# Reading a minibinder's interface with a GAE domain-containing protein

Our starting design is an 82-residue minibinder, set against a GAE domain-containing protein from Actinomycetota.

Target: MLAITEDAAAAIESIVSSSGLPAGAGLRITQELNMEAEGKARTDLRLSLVESAEAGDQVLEGTQIFLEPEAAEFLDNKLLDADVEGEEVRFSLDVQAESL

Starting binder: SLTKRTEILDIDENARFEVQVFYEDGKPVLYLFMMAFYEEDENGNERIHIYIPLGRPKNEEELEKAIEKYRKKYEEEKRKRQ

Modelled complex:
């Protein structure tokens, strides 16, 4: 299951709350698999502000993050972290470390 | 409810911009811009960075300026990693 830091959860809440979307809104993560020129598959993630989760989405408990089922599978071993630097939020997705 | 326009701008094999514009009654009311940047860690695993500006563009002109600003940011990050 995707792990998320307190900083990342707070950043997403800020983005969603400042959007003006209704209660129940969140950041939906979807994925598609792309082939590179060398035939190596790459996972592309898309982030969308949505008014509500779609049927079948995984909703991460205590967050406003909605995962498309295929994205949830890809993210199962990932950690989502965020850093607020000046005028932007930088999210990072890395493979989970054992010492989390 | 809102309708949405989504645009993908591929920068190169490791970076793309995604733009979402939300409309209410045909009028744009919210712009979201993000830059995704991909790399491999030491073990060959994907590491993904996503940048979302805190200040949102208010119109298409400001959106174009944000795109150019983040294109330059990507080129700087790319140079640091080479």
């Amino acid at each position: 299951m995707l792990a998320i830091t307190e900083d990342a959860a707070a950043a997403i809440e800020s983005i969603v709350s400042s959007s003006g979307l209704p209660a129940g809104a969140g950041l939906r993560i979807t994925q598609e698999l792309n082939m590179e020129a060398e035939g190596k598959a790459r996972t592309d993630l898309r982030l969308s502000l949505v008014e509500s989760a779609e049927a079948g989405d995984q909703v991460l408990e205590g967050t406003q993050i909605f995962l498309e089922p295929e994205a949830a599978e890809f993210l199962d071993n990932k950690l989502l972290d965020a850093d607020v630097e000046g005028e932007e939020v930088r999210f990072s997705l890395d493979v989970q470390a054992e010492s989390l | 409810s809102l309708t949405k326009r989504t645009e993908i701008l591929d920068i190169d094999e490791n970076a793309r911009f995604e733009v979402q514009v939300f409309y209410e009654d045909g009028k744009p009311v919210l712009y979201l811009f993000m830059m995704a940047f991909y790399e491999e860690d030491e073990n060959g695993n994907e590491r993904i960075h996503i940048y979302i500006p805190l200040g949102r563009p208010k119109n298409e002109e400001e959106l174009e300026k944000a795109i150019e600003k983040y294109r330059k940011k990507y080129e700087e990050e790319k140079r640091k990693r080479q």

The binder's fourth strand pairs with the target's backbone from Glu87 to Leu93, while its second and third strands lie against target residues Arg42 to Leu49. Every structure and binding effect we discuss is computed, and none is measured.

## 1. Position 20

The predicted effect of lysine in place of Gln20 is detrimental. The binder's glutamine hydrogen-bonds to target Ser48 and the backbone of Leu47 and Leu49. With lysine, no reliable pose emerges, perhaps because a long, positive side chain suits this polar spot poorly.

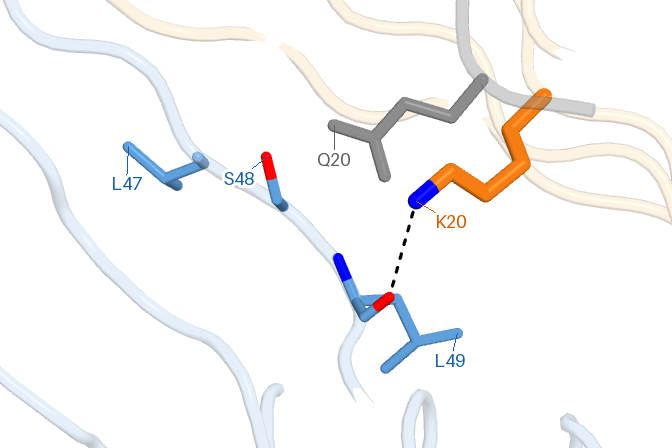
Lysine in place of Gln20 by target Leu47, Ser48 and Leu49, with old side chain gray, new orange and target blue. Here and below, any dashes link polar atoms that lie close in one sampled model; only those that persist from model to model count as bonds in the text.

## 2. Positions 1 and 70

Next come glutamate in place of Ser1 and aspartate in place of Tyr70, with binding predicted on par with the running best. Position 1 hardly participates. Position 70 trades packing and a hydrogen bond with target Glu88 for a nearby like charge, so the tyrosine seems dispensable.

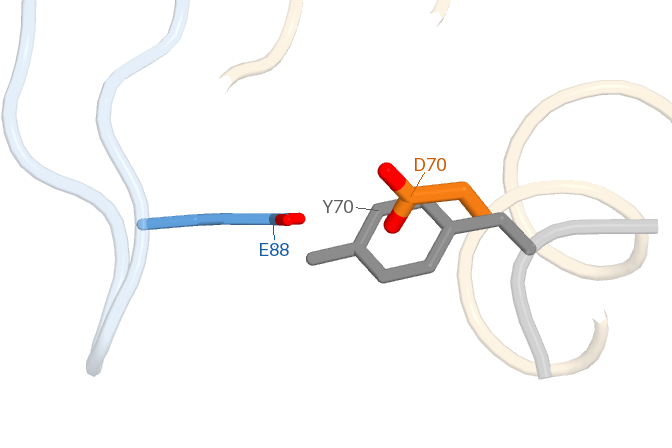
Aspartate in place of Tyr70, with target Glu88.

## 3. Position 49

Lysine in place of His49 is predicted to be highly detrimental. The histidine only grazes target Arg90, Phe91 and Ser92, yet the variant's placement becomes uncertain. Repulsion from Arg90 is a plausible cause.

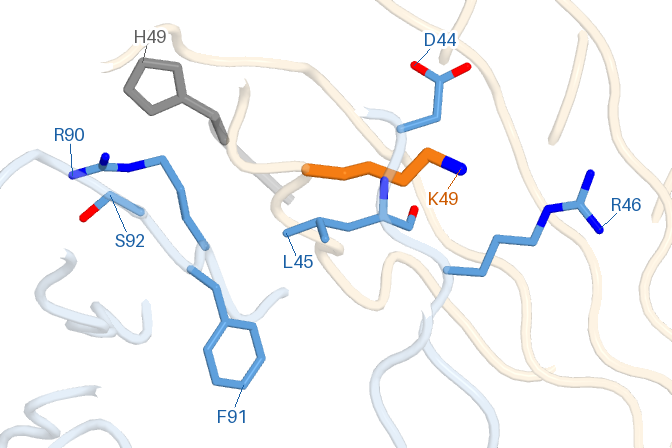
Lysine in place of His49, overlaid on the earlier pose, by target Arg90, Phe91 and Ser92.

## 4. Positions 45 and 46

Swap in lysine for Asn45 and tyrosine for Glu46, and we get a much weaker predicted binder. The original residues pack against target Val95 and hydrogen-bond to Thr43's backbone, respectively. Without a trustworthy new pose, we cannot apportion blame.

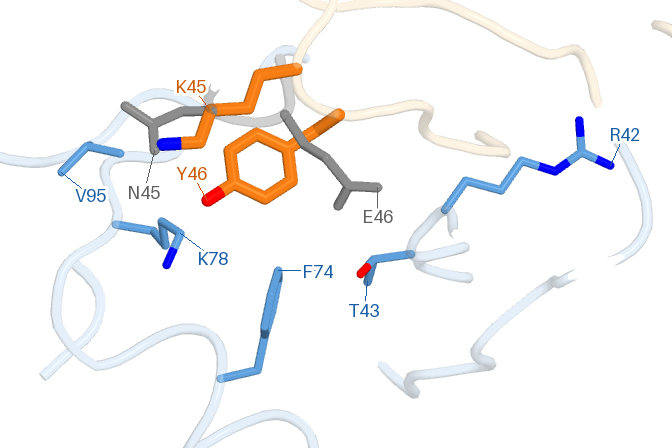
Lysine and tyrosine in place of Asn45 and Glu46, near target Thr43, Lys78 and Val95.

## 5. Position 32

The computed effect of lysine in place of Leu32 is strongly detrimental. The leucine rests against target Leu49, and the variant has no dependable pose. Burying a charge in this greasy contact is probably costly.

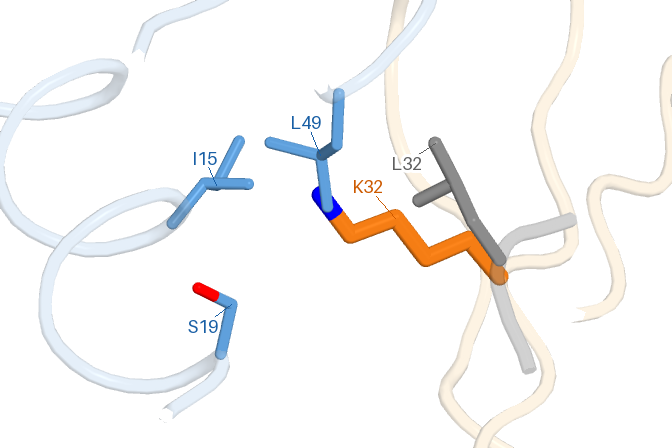
Lysine in place of Leu32, overlaid on the earlier pose, with target Ile15, Ser19 and Leu49.

## 6. Position 51

With phenylalanine in place of Tyr51, predicted binding is stronger than the running best's, and we keep the swap. The ring still packs on target Arg90 but leaves Glu88, while binder Lys4 gains a hydrogen bond to target Leu49's backbone. Losing the hydroxyl may let the binder settle better.

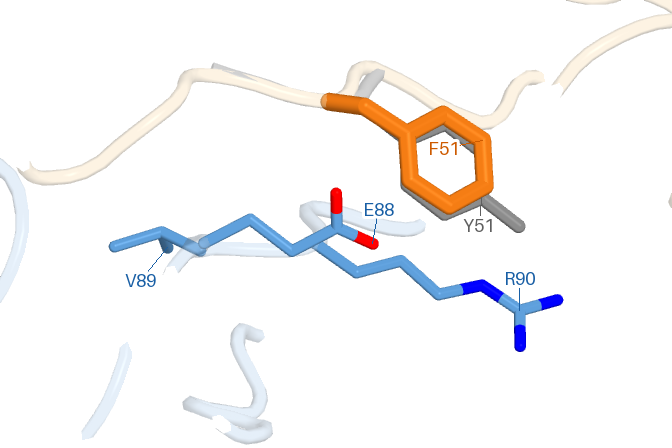
Phenylalanine in place of Tyr51, with target Glu88, Val89 and Arg90.

## 7. Positions 50 and 54

Valine in place of Ile50, with asparagine in place of Leu54, is predicted to be neutral. Valine keeps the backbone pairing with target Phe91 but no longer reaches Leu47. Asparagine adds a hydrogen bond to target Gly86's backbone, possibly compensating. We keep neither.

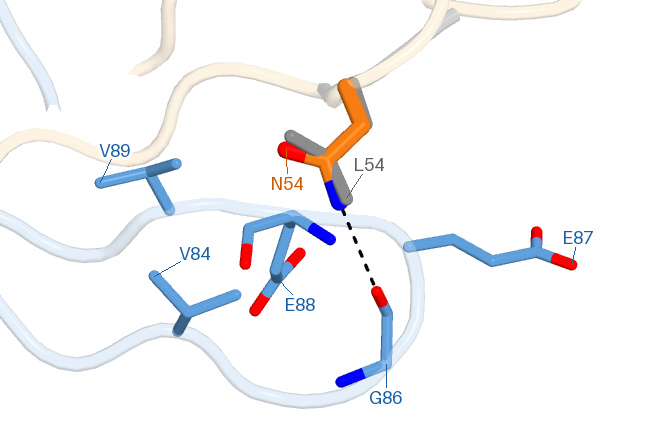
Asparagine in place of Leu54, near target Gly86, Glu87 and Glu88.

## 8. Positions 11 and 53

Swap in glutamate for Ile11 and methionine for Pro53, and the binder ends up stronger in the prediction, so both stay. Methionine packs against target Glu88, which proline only brushed, and may suit a strand better. Glutamate, replacing a residue without steady contact, sits unpromisingly near target Asp44. Neither swap is tested alone.

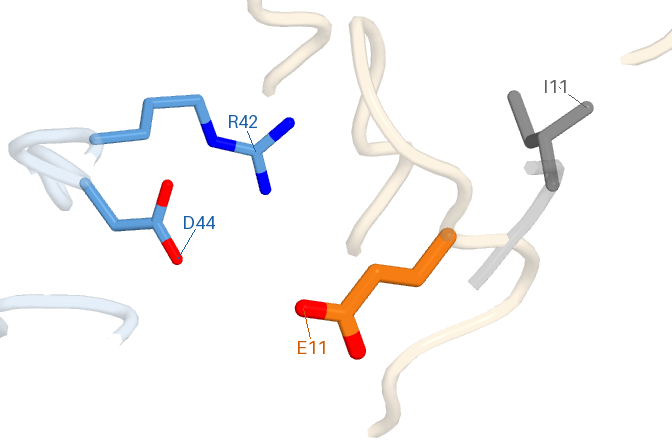
Glutamate in place of Ile11, the old binder overlaid on the new pose, with target Arg42 and Asp44.

## 9. Position 54

The modelled effect of tryptophan in place of Leu54 is detrimental. Leucine here packs on target Ser18; tryptophan hydrogen-bonds to it and reaches Ile15 and Val89. These added contacts don't explain the decline.

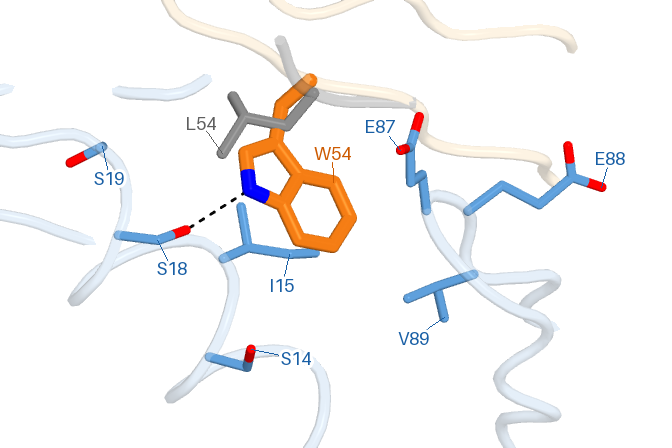
Tryptophan in place of Leu54, near target Ile15, Ser18 and Val89.

## 10. Positions 15 and 20

Now take serine in place of Ala15 and glutamate in place of Gln20: predicted binding exceeds the running best's, and both carry forward. Position 15 still just skims target Arg42. Glutamate gives up the hydrogen bond to target Leu47's backbone but makes one to Ser48, as does binder Lys4. That network may help, though the swaps share the credit.

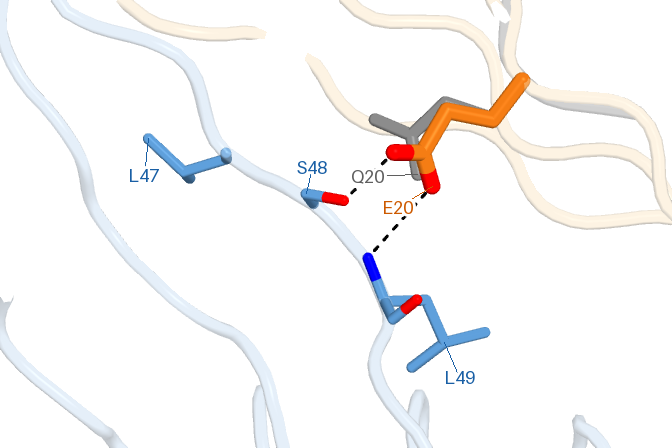
Glutamate in place of Gln20, with target Leu47, Ser48 and Leu49.

## 11. Position 49

Threonine in place of His49 is predicted to be beneficial, giving a new running best. Where histidine made glancing contact, threonine packs against target Arg90, and binder Glu46 gains a salt bridge to target Lys78. An uncharged, strand-favoring residue plausibly fits here better than histidine or lysine.

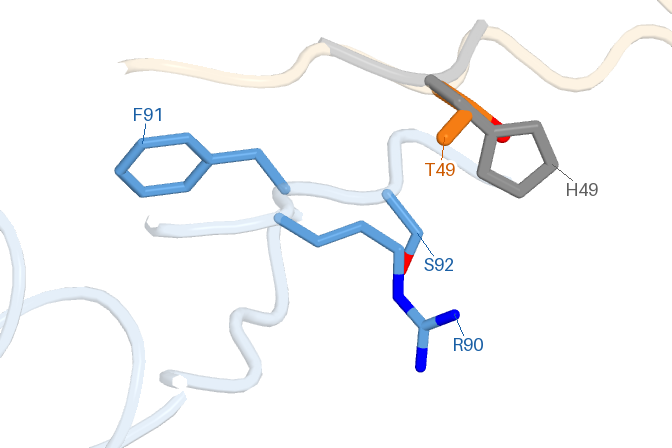
Threonine in place of His49, with target Arg90, Phe91 and Ser92.

## 12. Positions 15 and 38

Swap in glutamine for Ser15 and methionine for Tyr38, and predicted binding falls sharply. Position 15 remains peripheral. Tyrosine packs on target Arg42 and Asp44 and hydrogen-bonds to Leu45's backbone; methionine, with neither ring nor hydroxyl, scarcely makes contact. That makes it the likelier cause.

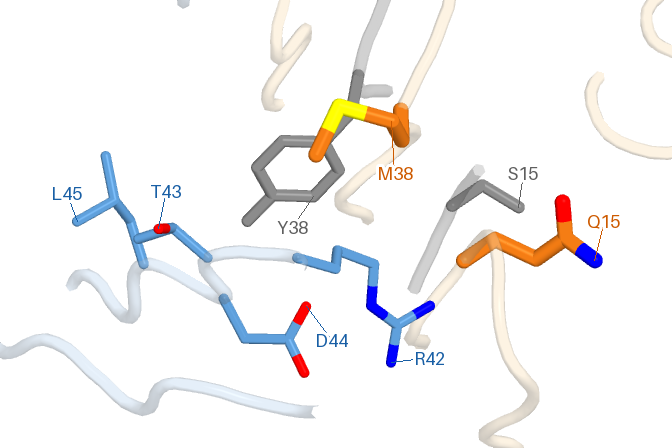
Glutamine and methionine in place of Ser15 and Tyr38, with target Arg42 through Leu45.

## 13. Positions 4 and 16

The predicted effect of glutamate in place of Lys4 and tyrosine in place of Arg16 is detrimental. Position 4 loses its hydrogen bonds to target Ser48 and Leu49. Tyrosine still bonds to target Leu45's backbone and packs on Arg46, but cannot replace arginine's salt bridges to Glu32 and Asp44. Either loss could matter.

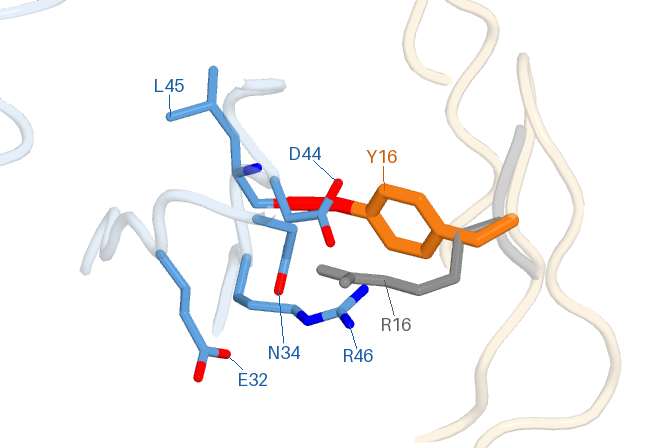
Tyrosine in place of Arg16, near target Glu32, Asp44, Leu45 and Arg46.

## 14. Positions 20 and 48

With arginine in place of Glu20 and glutamine in place of Ile48, computed binding is far weaker than the running best's. Arginine loses target Ser48, and binder Lys4 lets go too. Glutamine preserves the strand pairing but abandons packing on target Phe74 and Leu93. A second positive residue at 20 and a polar one in a hydrophobic patch are both suspect.

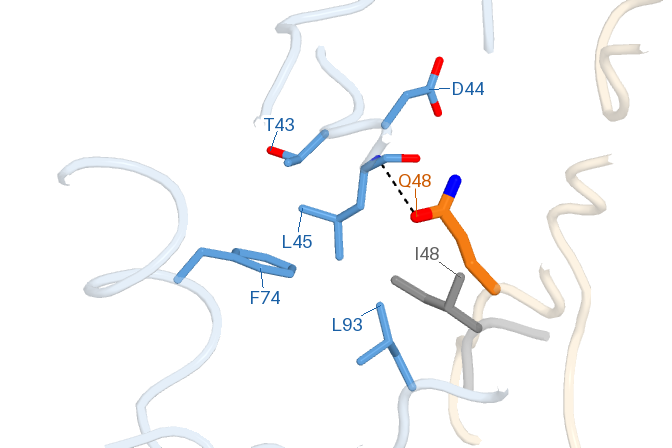
Glutamine in place of Ile48, near target Leu45, Phe74 and Leu93.

## 15. Position 49

Isoleucine in place of Thr49 is likely neutral for predicted binding, so threonine stays. Packing extends from target Arg90 to Ser92, while binder Glu46 loses its salt bridge. Both residues are uncharged and beta-branched, which may matter more than the hydroxyl.

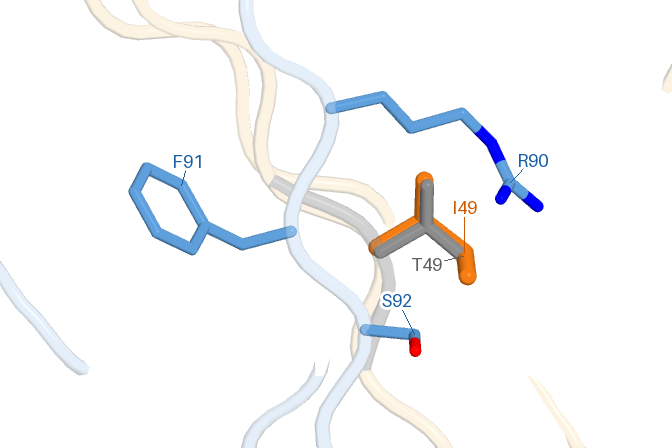
Isoleucine in place of Thr49, with target Arg90, Phe91 and Ser92.

## 16. Positions 13 and 14

Swap in asparagine for Glu13 and glutamate for Asn14, and the design is expected to bind much like the running best, which stands. Position 13 holds target Arg42 through a backbone hydrogen bond, which survives, and position 14 stays marginal.

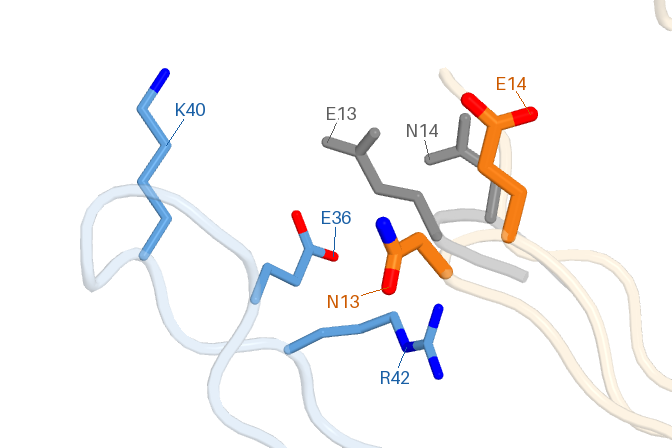
Asparagine and glutamate in place of Glu13 and Asn14, with target Glu36, Lys40 and Arg42.

## 17. Positions 13 and 69

The computed effect of valine in place of Glu13 and alanine in place of Lys69 is neutral, and neither is retained. The backbone bond to target Arg42 persists again. Alanine drops the salt bridge to target Glu87, perhaps offset by binder Tyr70 engaging target Glu88.

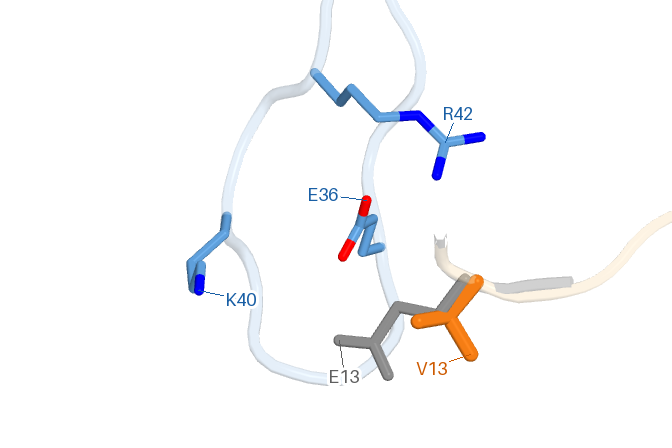
Valine in place of Glu13, with target Glu36, Lys40 and Arg42.

## 18. Positions 4 and 50

With histidine in place of Lys4 and tryptophan in place of Ile50, predicted binding is weaker than the running best's. Histidine loses lysine's hydrogen bonds. Tryptophan extends packing beyond target Leu47 to Leu45, Phe91 and Leu93, but binder Glu20 and Leu32 lose contacts. The ring may wedge the surfaces apart, or losing lysine may suffice.

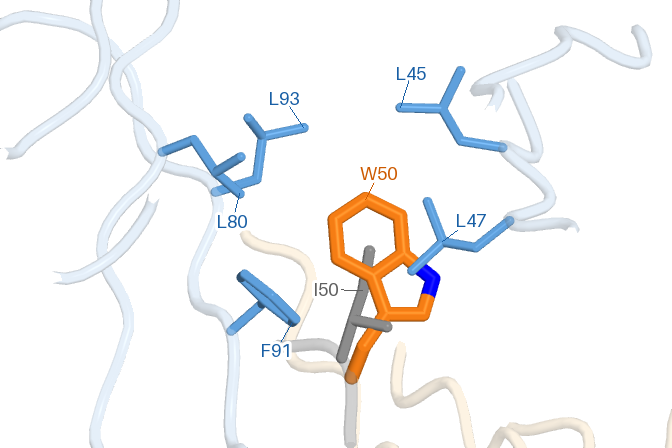
Tryptophan in place of Ile50, near target Leu45, Leu47, Phe91 and Leu93.

## What this target wants

The best overall is design 11, carrying Glu11, Ser15, Glu20, Thr49, Phe51 and Met53. It has a confidently modelled interface and far stronger predicted binding than the start.

Final binder: SLTKRTEILDEDENSRFEVEVFYEDGKPVLYLFMMAFYEEDENGNERITIFIMLGRPKNEEELEKAIEKYRKKYEEEKRKRQ

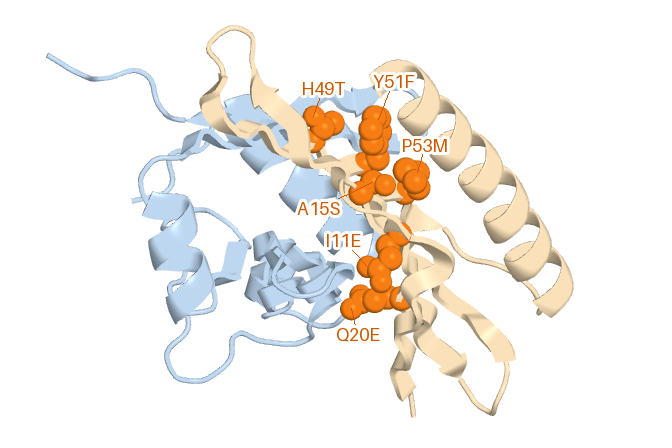
The final complex, target pale blue and binder pale orange, with changed side chains as orange spheres.

The predictions favor a binder strand paired with target Val89, Phe91 and Leu93, with aliphatic residues at binder positions 32, 48, 50 and 52 covering the target's hydrophobic patch. Facing target Arg90, they favor threonine or isoleucine at 49 and phenylalanine at 51, with methionine alongside at 53.

On the other edge, with evidence mostly from paired swaps, they favor binder Lys4 and Glu20 at target Ser48, Arg16 between target Glu32 and Asp44, and Tyr38 against target Arg42 and Asp44. Binder positions 13, 14 and 69 look forgiving.

They disfavor positive charge at binder positions 20, 32 and 49, tryptophan at 54, and the lysine–tyrosine pair at 45 and 46. Less certainly, they also argue against a polar residue at 48 and a bulky ring at 50.